How do you grip a protein surface where long, flexible, positively charged side chains lie among aromatic rings? Charged groups are costly to pull out of water, while rings offer nonpolar faces to cover, and a binder has to accommodate both. That is the problem posed by this site on an RNA 2',3'-cyclic phosphodiesterase from Eubacteriales.

The target sequence: MRLFIAITFSPDFKNHFIDLKHQLRQRGVEGNFTLDENLHLTLCFIGETQQVDQIKSALKRVNFQPFVLSVSEVQNFRDMIWVVIKKNQALSELSKSIKIELDKAKIDYDRKPFKAHITLARKVEGDVPKLELPDAKMKVEKISLMKSARENGKLVYTEIFSAPQI

The starting design, a 77-residue minibinder: SSAAYLEEAEEFFNYFMAEAADDSEAQAAFRQLFEAFKARGRDDDSYDEFQDELFRRYAEYMRRHGGRGGYDFWDDQ

Structure prediction before any mutation:
């Protein structure tokens, strides 16, 4: 299974990113836009693994206090357009806590440094135009274990576990 | 905290220095940014400026070297 750990979005929060994609399209930006249902913030990429039950157990041991995400800006990175999240100590500590629990469980994961972002589009050419950036905020109360698969050439993300359980 | 910002900044700096091992000019630019960050107050604004400049310089390095270096989890598909 190809797995990653992510924050998924409330409908209201997601709608901000749907609107930003609409603004980009209206400004003539072309590329591979992230499907509305696939919008997320990756906390930790695991990749291809068989350690599913061990990952679920590690996520149960992650503790965090609910906190607020805030949007900072929209920028290019390589051939992508990102929404960047405002610097957030609680978010940084959550990322570290996940890695600590994965390490305790001897789970392999991608060790690249954490940069909080939401990908709006890929394979984009040119600079992102000025956008009407919303004052978008969301309370984070859970983390999700996501499965990534291609189904008939379409990228599908499926939540297979969350912590804490609702 | 100032210690938490320094730890995070060093993580990014070390990662990009390793990625650009073949480009001493890129490495010099990354080091200049990291030294400037360490000399400032290490507050939210100085850290945000450091990250923004570091990622911009890394994007320039990638363009000069014809595309992506290795796997990049900042683009999880």
């Amino acid at each position: 299974m190809r797995l990653f750990i992510a924050i998924t979005f409330s409908p209201d929060f997601k709608n901000h990113f749907i609107d930003l994609k609409h603004q980009l399209r209206q400004r003539g930006v072309e590329g591979n836009f992230t499907l509305d249902e696939n919008l997320h913030l990756t906390l930790c990429f695991i990749g291809e693994t068989q350690q599913v039950d061990q990952i679920k157990s590690a996520l149960k041991r992650v503790n965090f206090q609910p906190f607020v995400l805030s949007v900072s800006e929209v920028q290019n990175f390589r051939d992508m357009i990102w929404v960047v999240i405002k610097k957030n100590q609680a978010l940084s500590e959550l990322s570290k806590s996940i890695k600590i629990e994965l390490d305790k469980a001897k789970i392999d994961y991608d060790r690249k440094p954490f940069k909080a972002h939401i990908t709006l589009a890929r394979k984009v050419e040119g600079d992102v135009p000025k956008l009407e950036l919303p004052d978008a905020k969301m309370k984070v109360e859970k983390i999700s274990l996501m499965k990534s698969a291609r189904e008939n050439g379409k990228l599908v993300y499926t939540e297979i576990f969350s912590a804490p359980q609702i | 905290s100032s210690a938490a910002y320094l730890e995070e900044a060093e993580e990014f700096f070390n990662y990009f220095m390793a990625e650009a091992a073949d480009d001493s000019e890129a490495q010099a630019a990354f080091r200049q940014l990291f030294e400037a960050f360490k000399a400032r107050g290490r507050d939210d604004d100085s850290y945000d400026e450091f990250q923004d400049e570091l990622f911009r310089r890394y994007a320039e390095y990638m363009r000069r070297h014809g595309g992506r270096g290795g796997y990049d989890f900042w683009d999880d598909q």

All structures and binding changes here come from a computational model that scores predicted interfaces, not from measurements. The binder faces the target with its first helix, its third helix and a tail loop. Each trial mutates the best design so far, called the parent.

The first trial, p.Arg63Asp in the binder's third helix, is expected to enhance affinity greatly. The arginine has no steady partner, whereas the aspartate forms a salt bridge with target Arg78, and binder Trp74 also comes to rest against target Lys112. Replacing a positive charge with a negative one beside an arginine plausibly explains the gain. This variant becomes the parent.

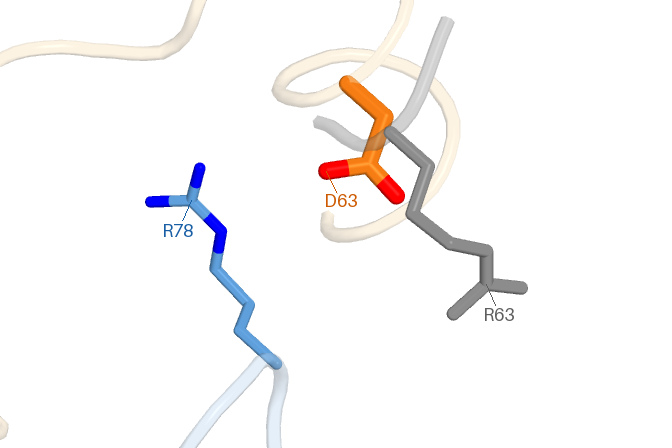
The p.Arg63Asp mutation and target Arg78, with the old side chain in gray, the new one in orange and target residues in blue. These views use one predicted model apiece and draw its polar contacts as dashes; some don't hold up in repeat predictions, and the text doesn't count them.

With p.Asp72Lys in the tail, predicted binding is essentially unchanged. Neither the parent's aspartate nor the lysine holds a steady contact, which may be why this charge reversal matters so little. The parent stays.

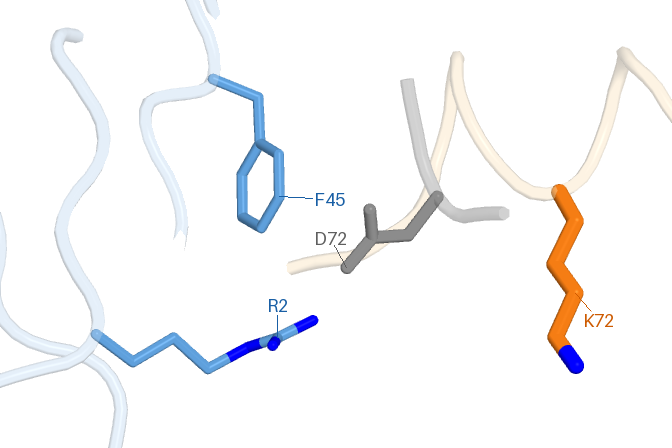
The p.Asp72Lys mutation, shown with target Arg2 and Phe45.

Back in the third helix, p.Met62Glu makes predicted binding weaker. Methionine packs against target Arg78, and glutamate forms a salt bridge with it instead. But the pose shifts, and binder Glu11, Phe12 and Phe55 lose packing against target Pro113, Lys115 and Trp82, respectively. The new ion pairs, including one from binder Asp52 to target Lys115, apparently cannot repay that loss.

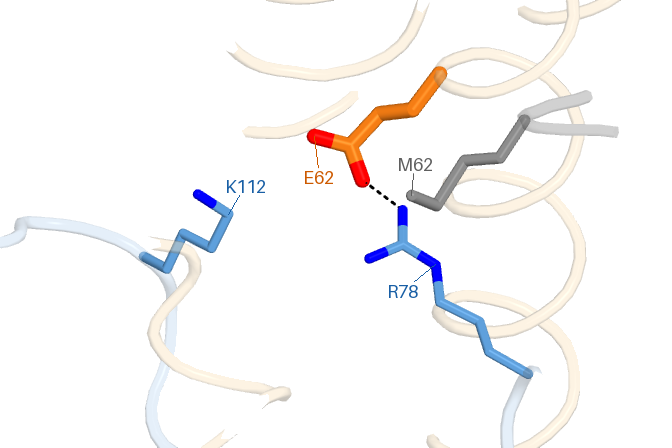
The p.Met62Glu mutation, shown with target Arg78 and Lys112.

For p.Glu7Lys+p.Glu11Asn+p.Asp76Tyr, the predicted effect is negative. The two first-helix mutations remove salt bridges to target Lys96 and Lys99. In the tail, Asp76 gives up a salt bridge to target Arg122 and hydrogen bonds to His40, Thr42 and Tyr157, while the tyrosine settles against target Phe45 and Asp110. Stripping acids from a binder facing a basic surface is a likely cause, though no single mutation can be blamed.

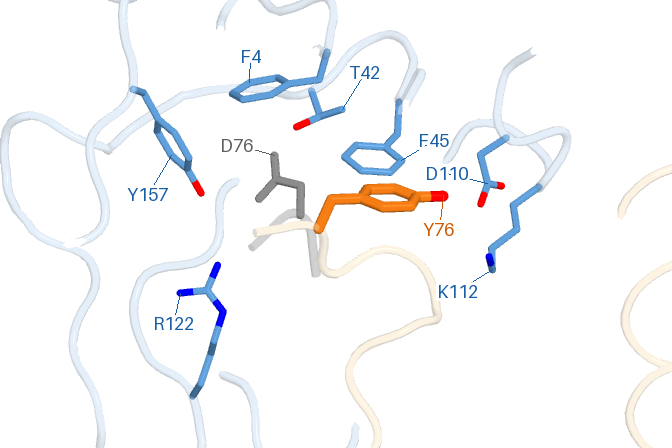
The p.Asp76Tyr mutation, shown with target Phe4, Thr42, Phe45, Asp110, Lys112, Arg122 and Tyr157.

Predicted affinity decreases sharply with p.Tyr15Arg. The parent's first-helix tyrosine lies against target Lys112 and Pro113, and with arginine the model cannot place the binder reliably. A flat ring suits proline and the hydrocarbon stem of lysine, whereas arginine probably brings unwelcome positive charge.

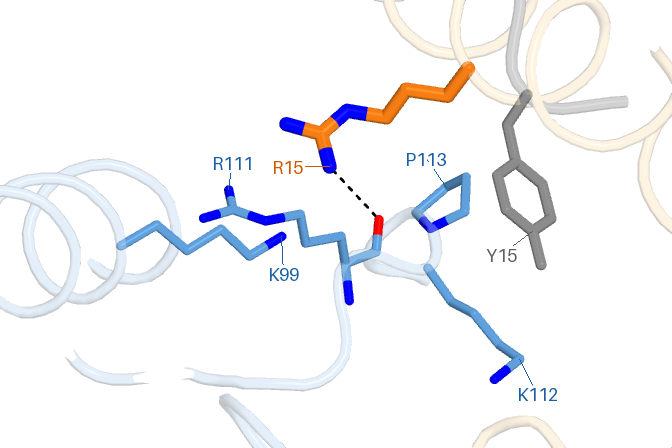
The p.Tyr15Arg mutation, shown with target Lys99, Arg111, Lys112 and Pro113.

In the third helix, p.Tyr47Asp is expected to reduce affinity greatly. Tyrosine packs against target Lys87, and the aspartate variant has no dependable binding pose. An acid might seem a natural partner for lysine, but the result suggests that the ring's reach and broad surface matter more here.

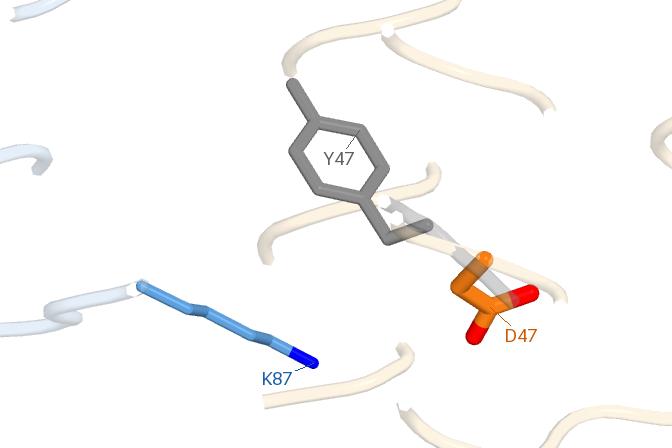
The p.Tyr47Asp mutation and target Lys87.

The tail mutation p.Asp75His scores about level with the parent. A salt bridge to target Arg122 gives way to packing on target Thr42 and Phe45, with a hydrogen bond to the threonine. The exchange may be roughly even, and it is not kept.

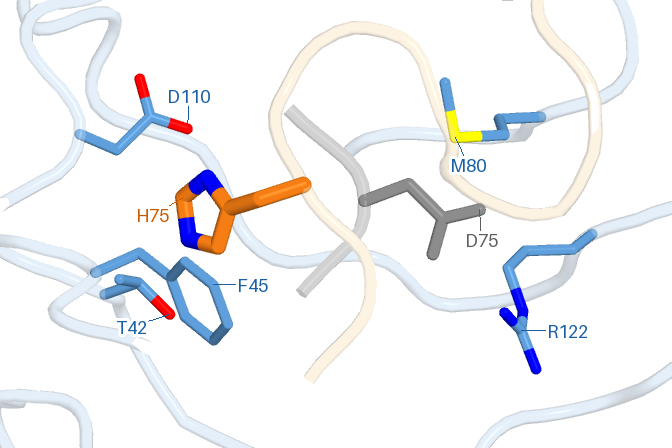
The p.Asp75His mutation, shown with target Thr42, Phe45, Met80, Asp110 and Arg122.

Next door, p.Trp74Ser also leaves predicted affinity about the same. Tryptophan packs against target Trp82, Lys112 and His117, while serine only grazes target Arg122. Binder Phe73 takes over the contacts with Trp82 and His117, so the tail seems able to compensate by rearranging. The parent is retained.

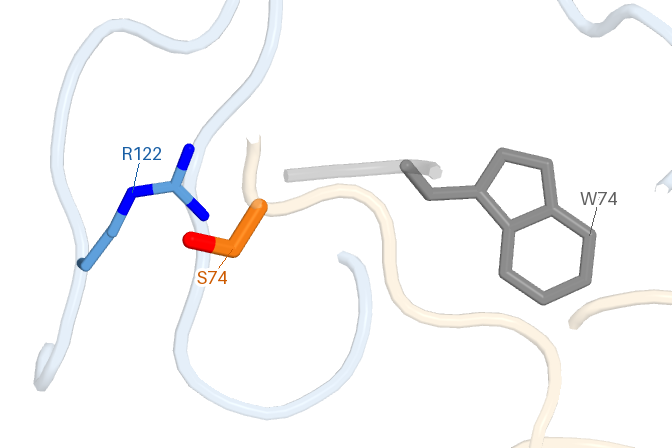
The p.Trp74Ser mutation and target Arg122, with the old binder laid onto the new pose.

The combination p.Tyr5Phe+p.Asp75Tyr+p.Gln77Arg has a neutral predicted effect and is set aside. In the first helix, phenylalanine packs on target Lys87 just as tyrosine does, hinting that the hydroxyl is dispensable. The new tail residues make only glancing contacts, replacing a salt bridge to target Arg122 and a backbone hydrogen bond to target Arg2. The contacts do not explain why those losses cost so little.

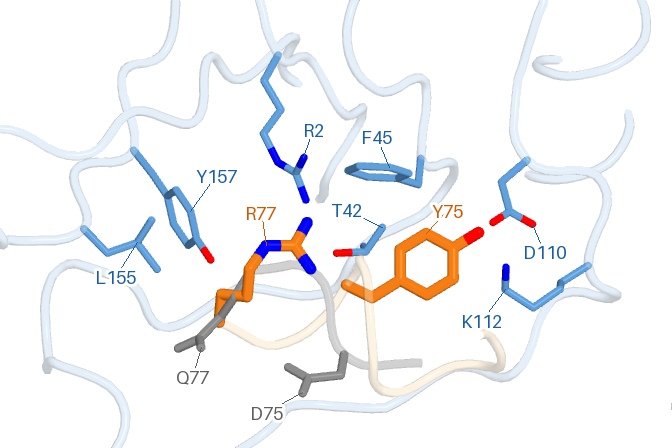
The p.Asp75Tyr and p.Gln77Arg mutations, shown with target Arg2, Thr42, Phe45, Asp110, Lys112, Leu155 and Tyr157.

By the score, p.Asp63Ile+p.Tyr71Asp+p.Asp76Glu is inferior to the parent. Isoleucine cannot keep the salt bridge to target Arg78, and the tail loses the ring that packs on target Lys112. Binder Glu76 pairs with target Arg150 but abandons the aspartate's polar network. Any of these could contribute, although losing Asp63 fits the lesson of the first trial.

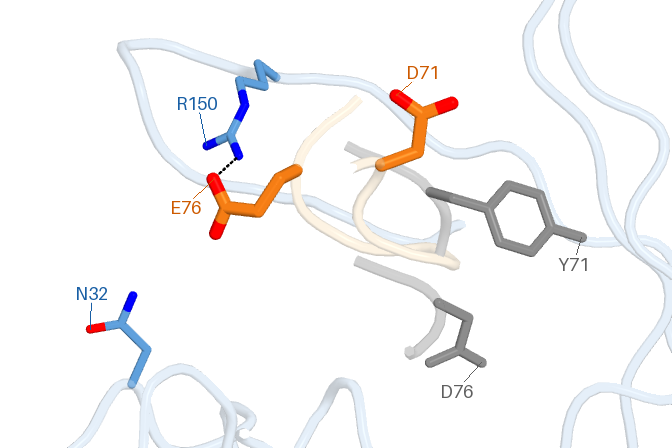
The p.Asp76Glu and p.Tyr71Asp mutations with target Asn32 and Arg150, the old binder laid onto the new pose.

With p.Met62Leu, predicted affinity increases. Leucine packs against target Arg78 as methionine does, and two tail contacts disappear, so the contacts alone do not explain the gain. Leucine is less flexible and may pay a smaller price for settling into place. Together with the glutamate result, this suggests that binder position 62 prefers a nonpolar side chain. The variant is the new parent.

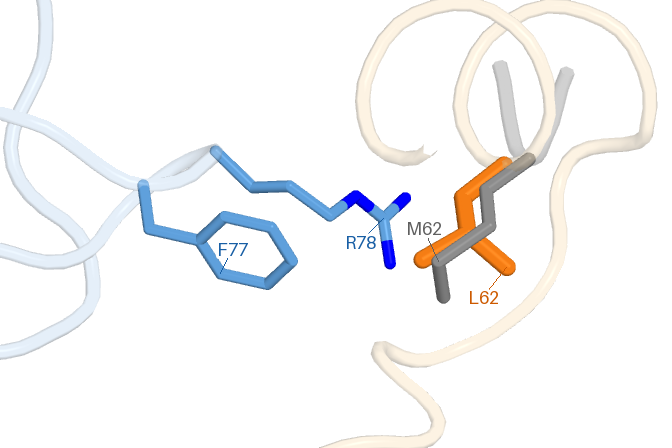
The p.Met62Leu mutation, shown with target Phe77 and Arg78.

Predicted binding is stronger for p.Asp44Glu+p.Ala59Gly+p.Phe73Asp. In the third helix, Glu44 just reaches target Lys86 and Lys87, where aspartate has no steady contact, and Gly59 merely brushes the target Phe77 that alanine packs against. In the tail, Asp73 gives up the phenylalanine's contact with target Phe45. Added negative charge near a basic surface might help, but the contacts offer no clear explanation and credit cannot be divided. All three mutations carry forward.

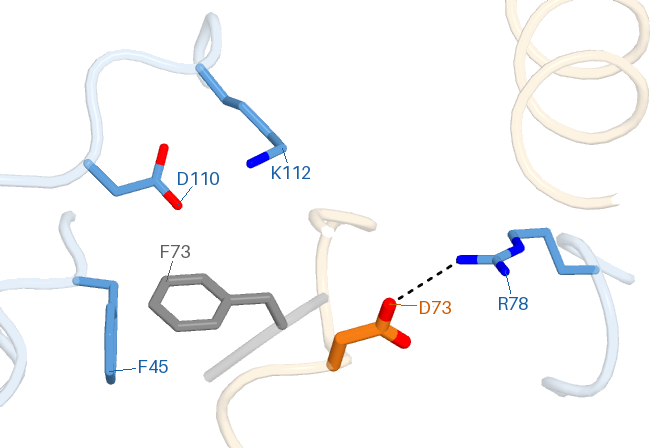
The p.Phe73Asp mutation, shown with target Phe45, Arg78, Asp110 and Lys112.

The predicted effect of p.Phe55His+p.Tyr58Phe+p.Gly59Pro is strongly negative. In the parent, Phe55 nestles among target Phe77, Trp82 and Lys115, with binder Tyr58 also on Phe77. The variant finds no reliable pose. Histidine makes this contact more polar and proline tends to disrupt helices, so there is more than one plausible culprit.

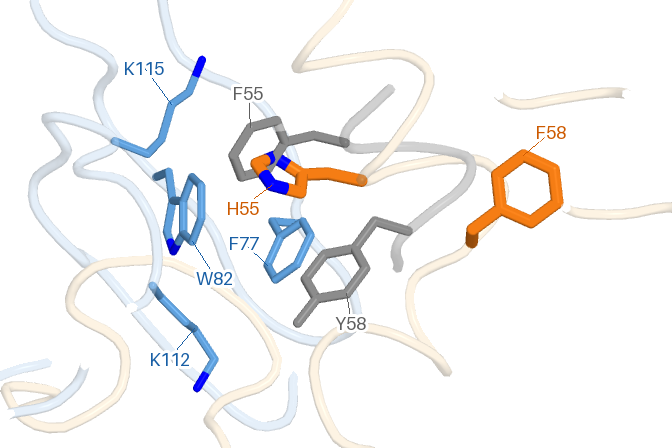
The p.Phe55His and p.Tyr58Phe mutations with target Phe77, Trp82, Lys112 and Lys115, the variant laid onto the earlier design's pose.

In the first helix, p.Phe12His is expected to reduce affinity. Phenylalanine spans target Pro113, Phe114 and Lys115, but histidine keeps only the proline. Hydrogen bonds from binder Glu8 to target Ser92 and from binder Gln51 to target Lys115 also vanish. Despite a few new contacts elsewhere, the smaller, more polar ring seems a poorer fit for this patch.

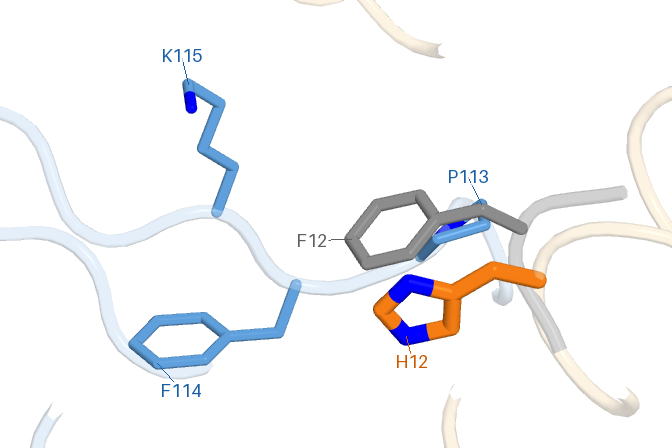
The p.Phe12His mutation, shown with target Pro113, Phe114 and Lys115.

The variant p.Asp48Asn+p.Asp52Arg+p.Trp74His is superior by the score. In the third helix, Asp52 sits close to target Glu73, a like charge, and arginine turns that encounter into a salt bridge. Binder Asn48 only skims target Ser72, while His74 keeps the tryptophan's packing on target Phe45 but not Thr42. Binder Asp76 also gains a salt bridge to target Arg2. Relieving the repulsion is an attractive explanation, though it is not tested alone. This trio joins the parent.

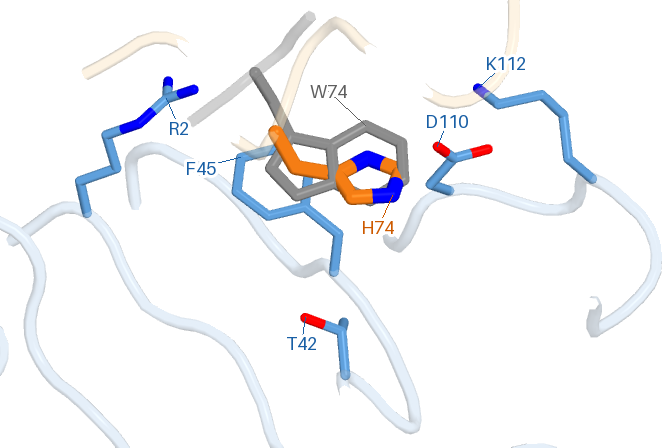
The p.Trp74His mutation, shown with target Arg2, Thr42, Phe45, Asp110 and Lys112.

Predicted affinity hardly moves with p.Ala3Gln+p.Glu8Asp+p.Ala36Glu. Binder positions 3 and 36 have no steady target contact before or after. The shorter Asp8 still packs on target Lys87 but loses the salt bridge to it and the hydrogen bond to target Ser92, while binder Glu7 lets go of target Lys96. These polar links seem individually modest, and the parent stands.

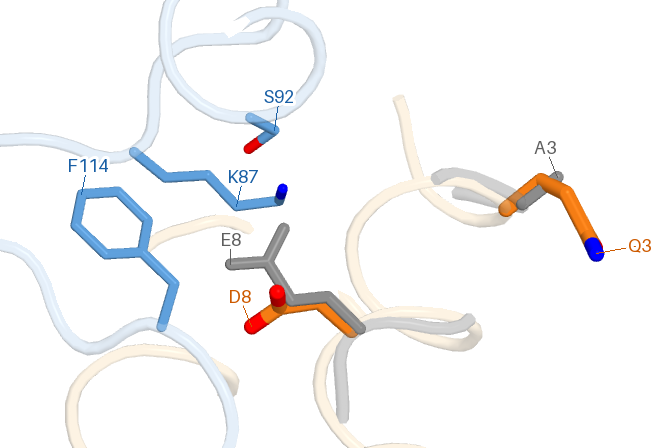
The p.Glu8Asp and p.Ala3Gln mutations, shown with target Lys87, Ser92 and Phe114.

With p.Phe55Glu, predicted binding is much weaker. Glutamate forms a salt bridge with target Lys115 and a hydrogen bond with target Gln75, and still touches target Phe77, but the phenylalanine's packing on target Trp82 is gone. Binder Phe12, Gln51 and Tyr58 each lose a contact too. This single mutation suggests that the ring supports the surrounding interface in a way an ion pair cannot.

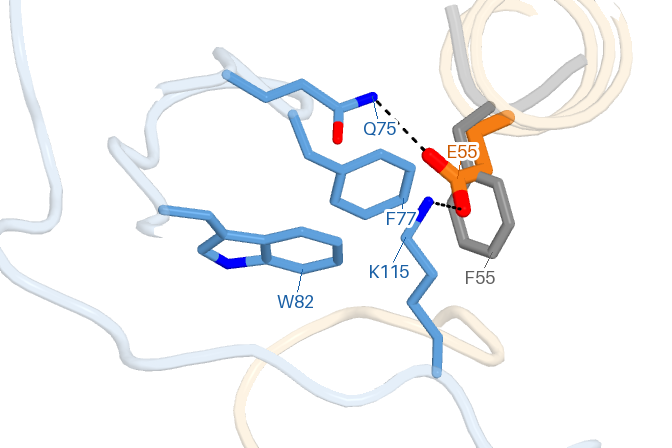
The p.Phe55Glu mutation, shown with target Gln75, Phe77, Trp82 and Lys115.

The best design overall carries p.Asp44Glu+p.Asp48Asn+p.Asp52Arg+p.Ala59Gly+p.Met62Leu+p.Arg63Asp+p.Phe73Asp+p.Trp74His. Its interface is modelled with confidence, and its predicted binding is much stronger than that of the starting design.

The final sequence: SSAAYLEEAEEFFNYFMAEAADDSEAQAAFRQLFEAFKARGRDEDSYNEFQRELFRRYGEYLDRHGGRGGYDDHDDQ

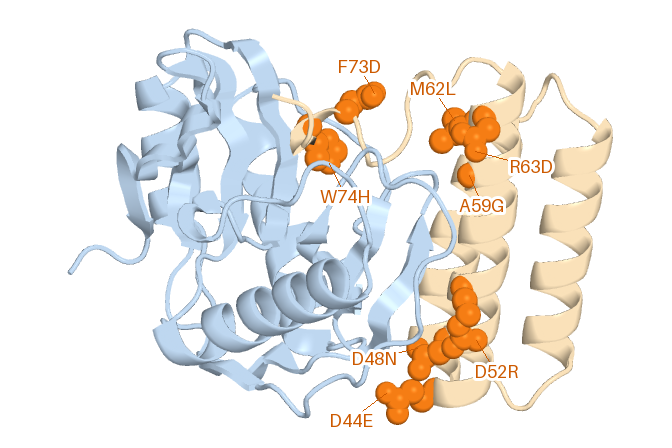
The whole final complex, with the target in pale blue, the binder in pale orange and side chains that differ from the start as orange spheres.

For this target, the predictions favor a binder built around aromatic contacts on two helices. Binder Phe12 and Tyr15 cover the target loop from Lys112 to Lys115, Tyr47 lies against target Lys87, and Phe55 meets target Phe77, Trp82 and Lys115. Around those rings, they favor leucine at binder position 62 and an acid at 63, both facing target Arg78, and probably a positive residue at 52 opposite target Glu73. The tail tolerates varied side chains at positions 72, 74 and 75, though both variants that replace binder Asp76, alongside other mutations, score lower.

The predictions argue against putting charge or extra polarity in place of the four key rings, removing several acids at once, or risking proline in the third helix. Even on this basic surface, they favor salt bridges that add to nonpolar packing over ones that replace it on the helices.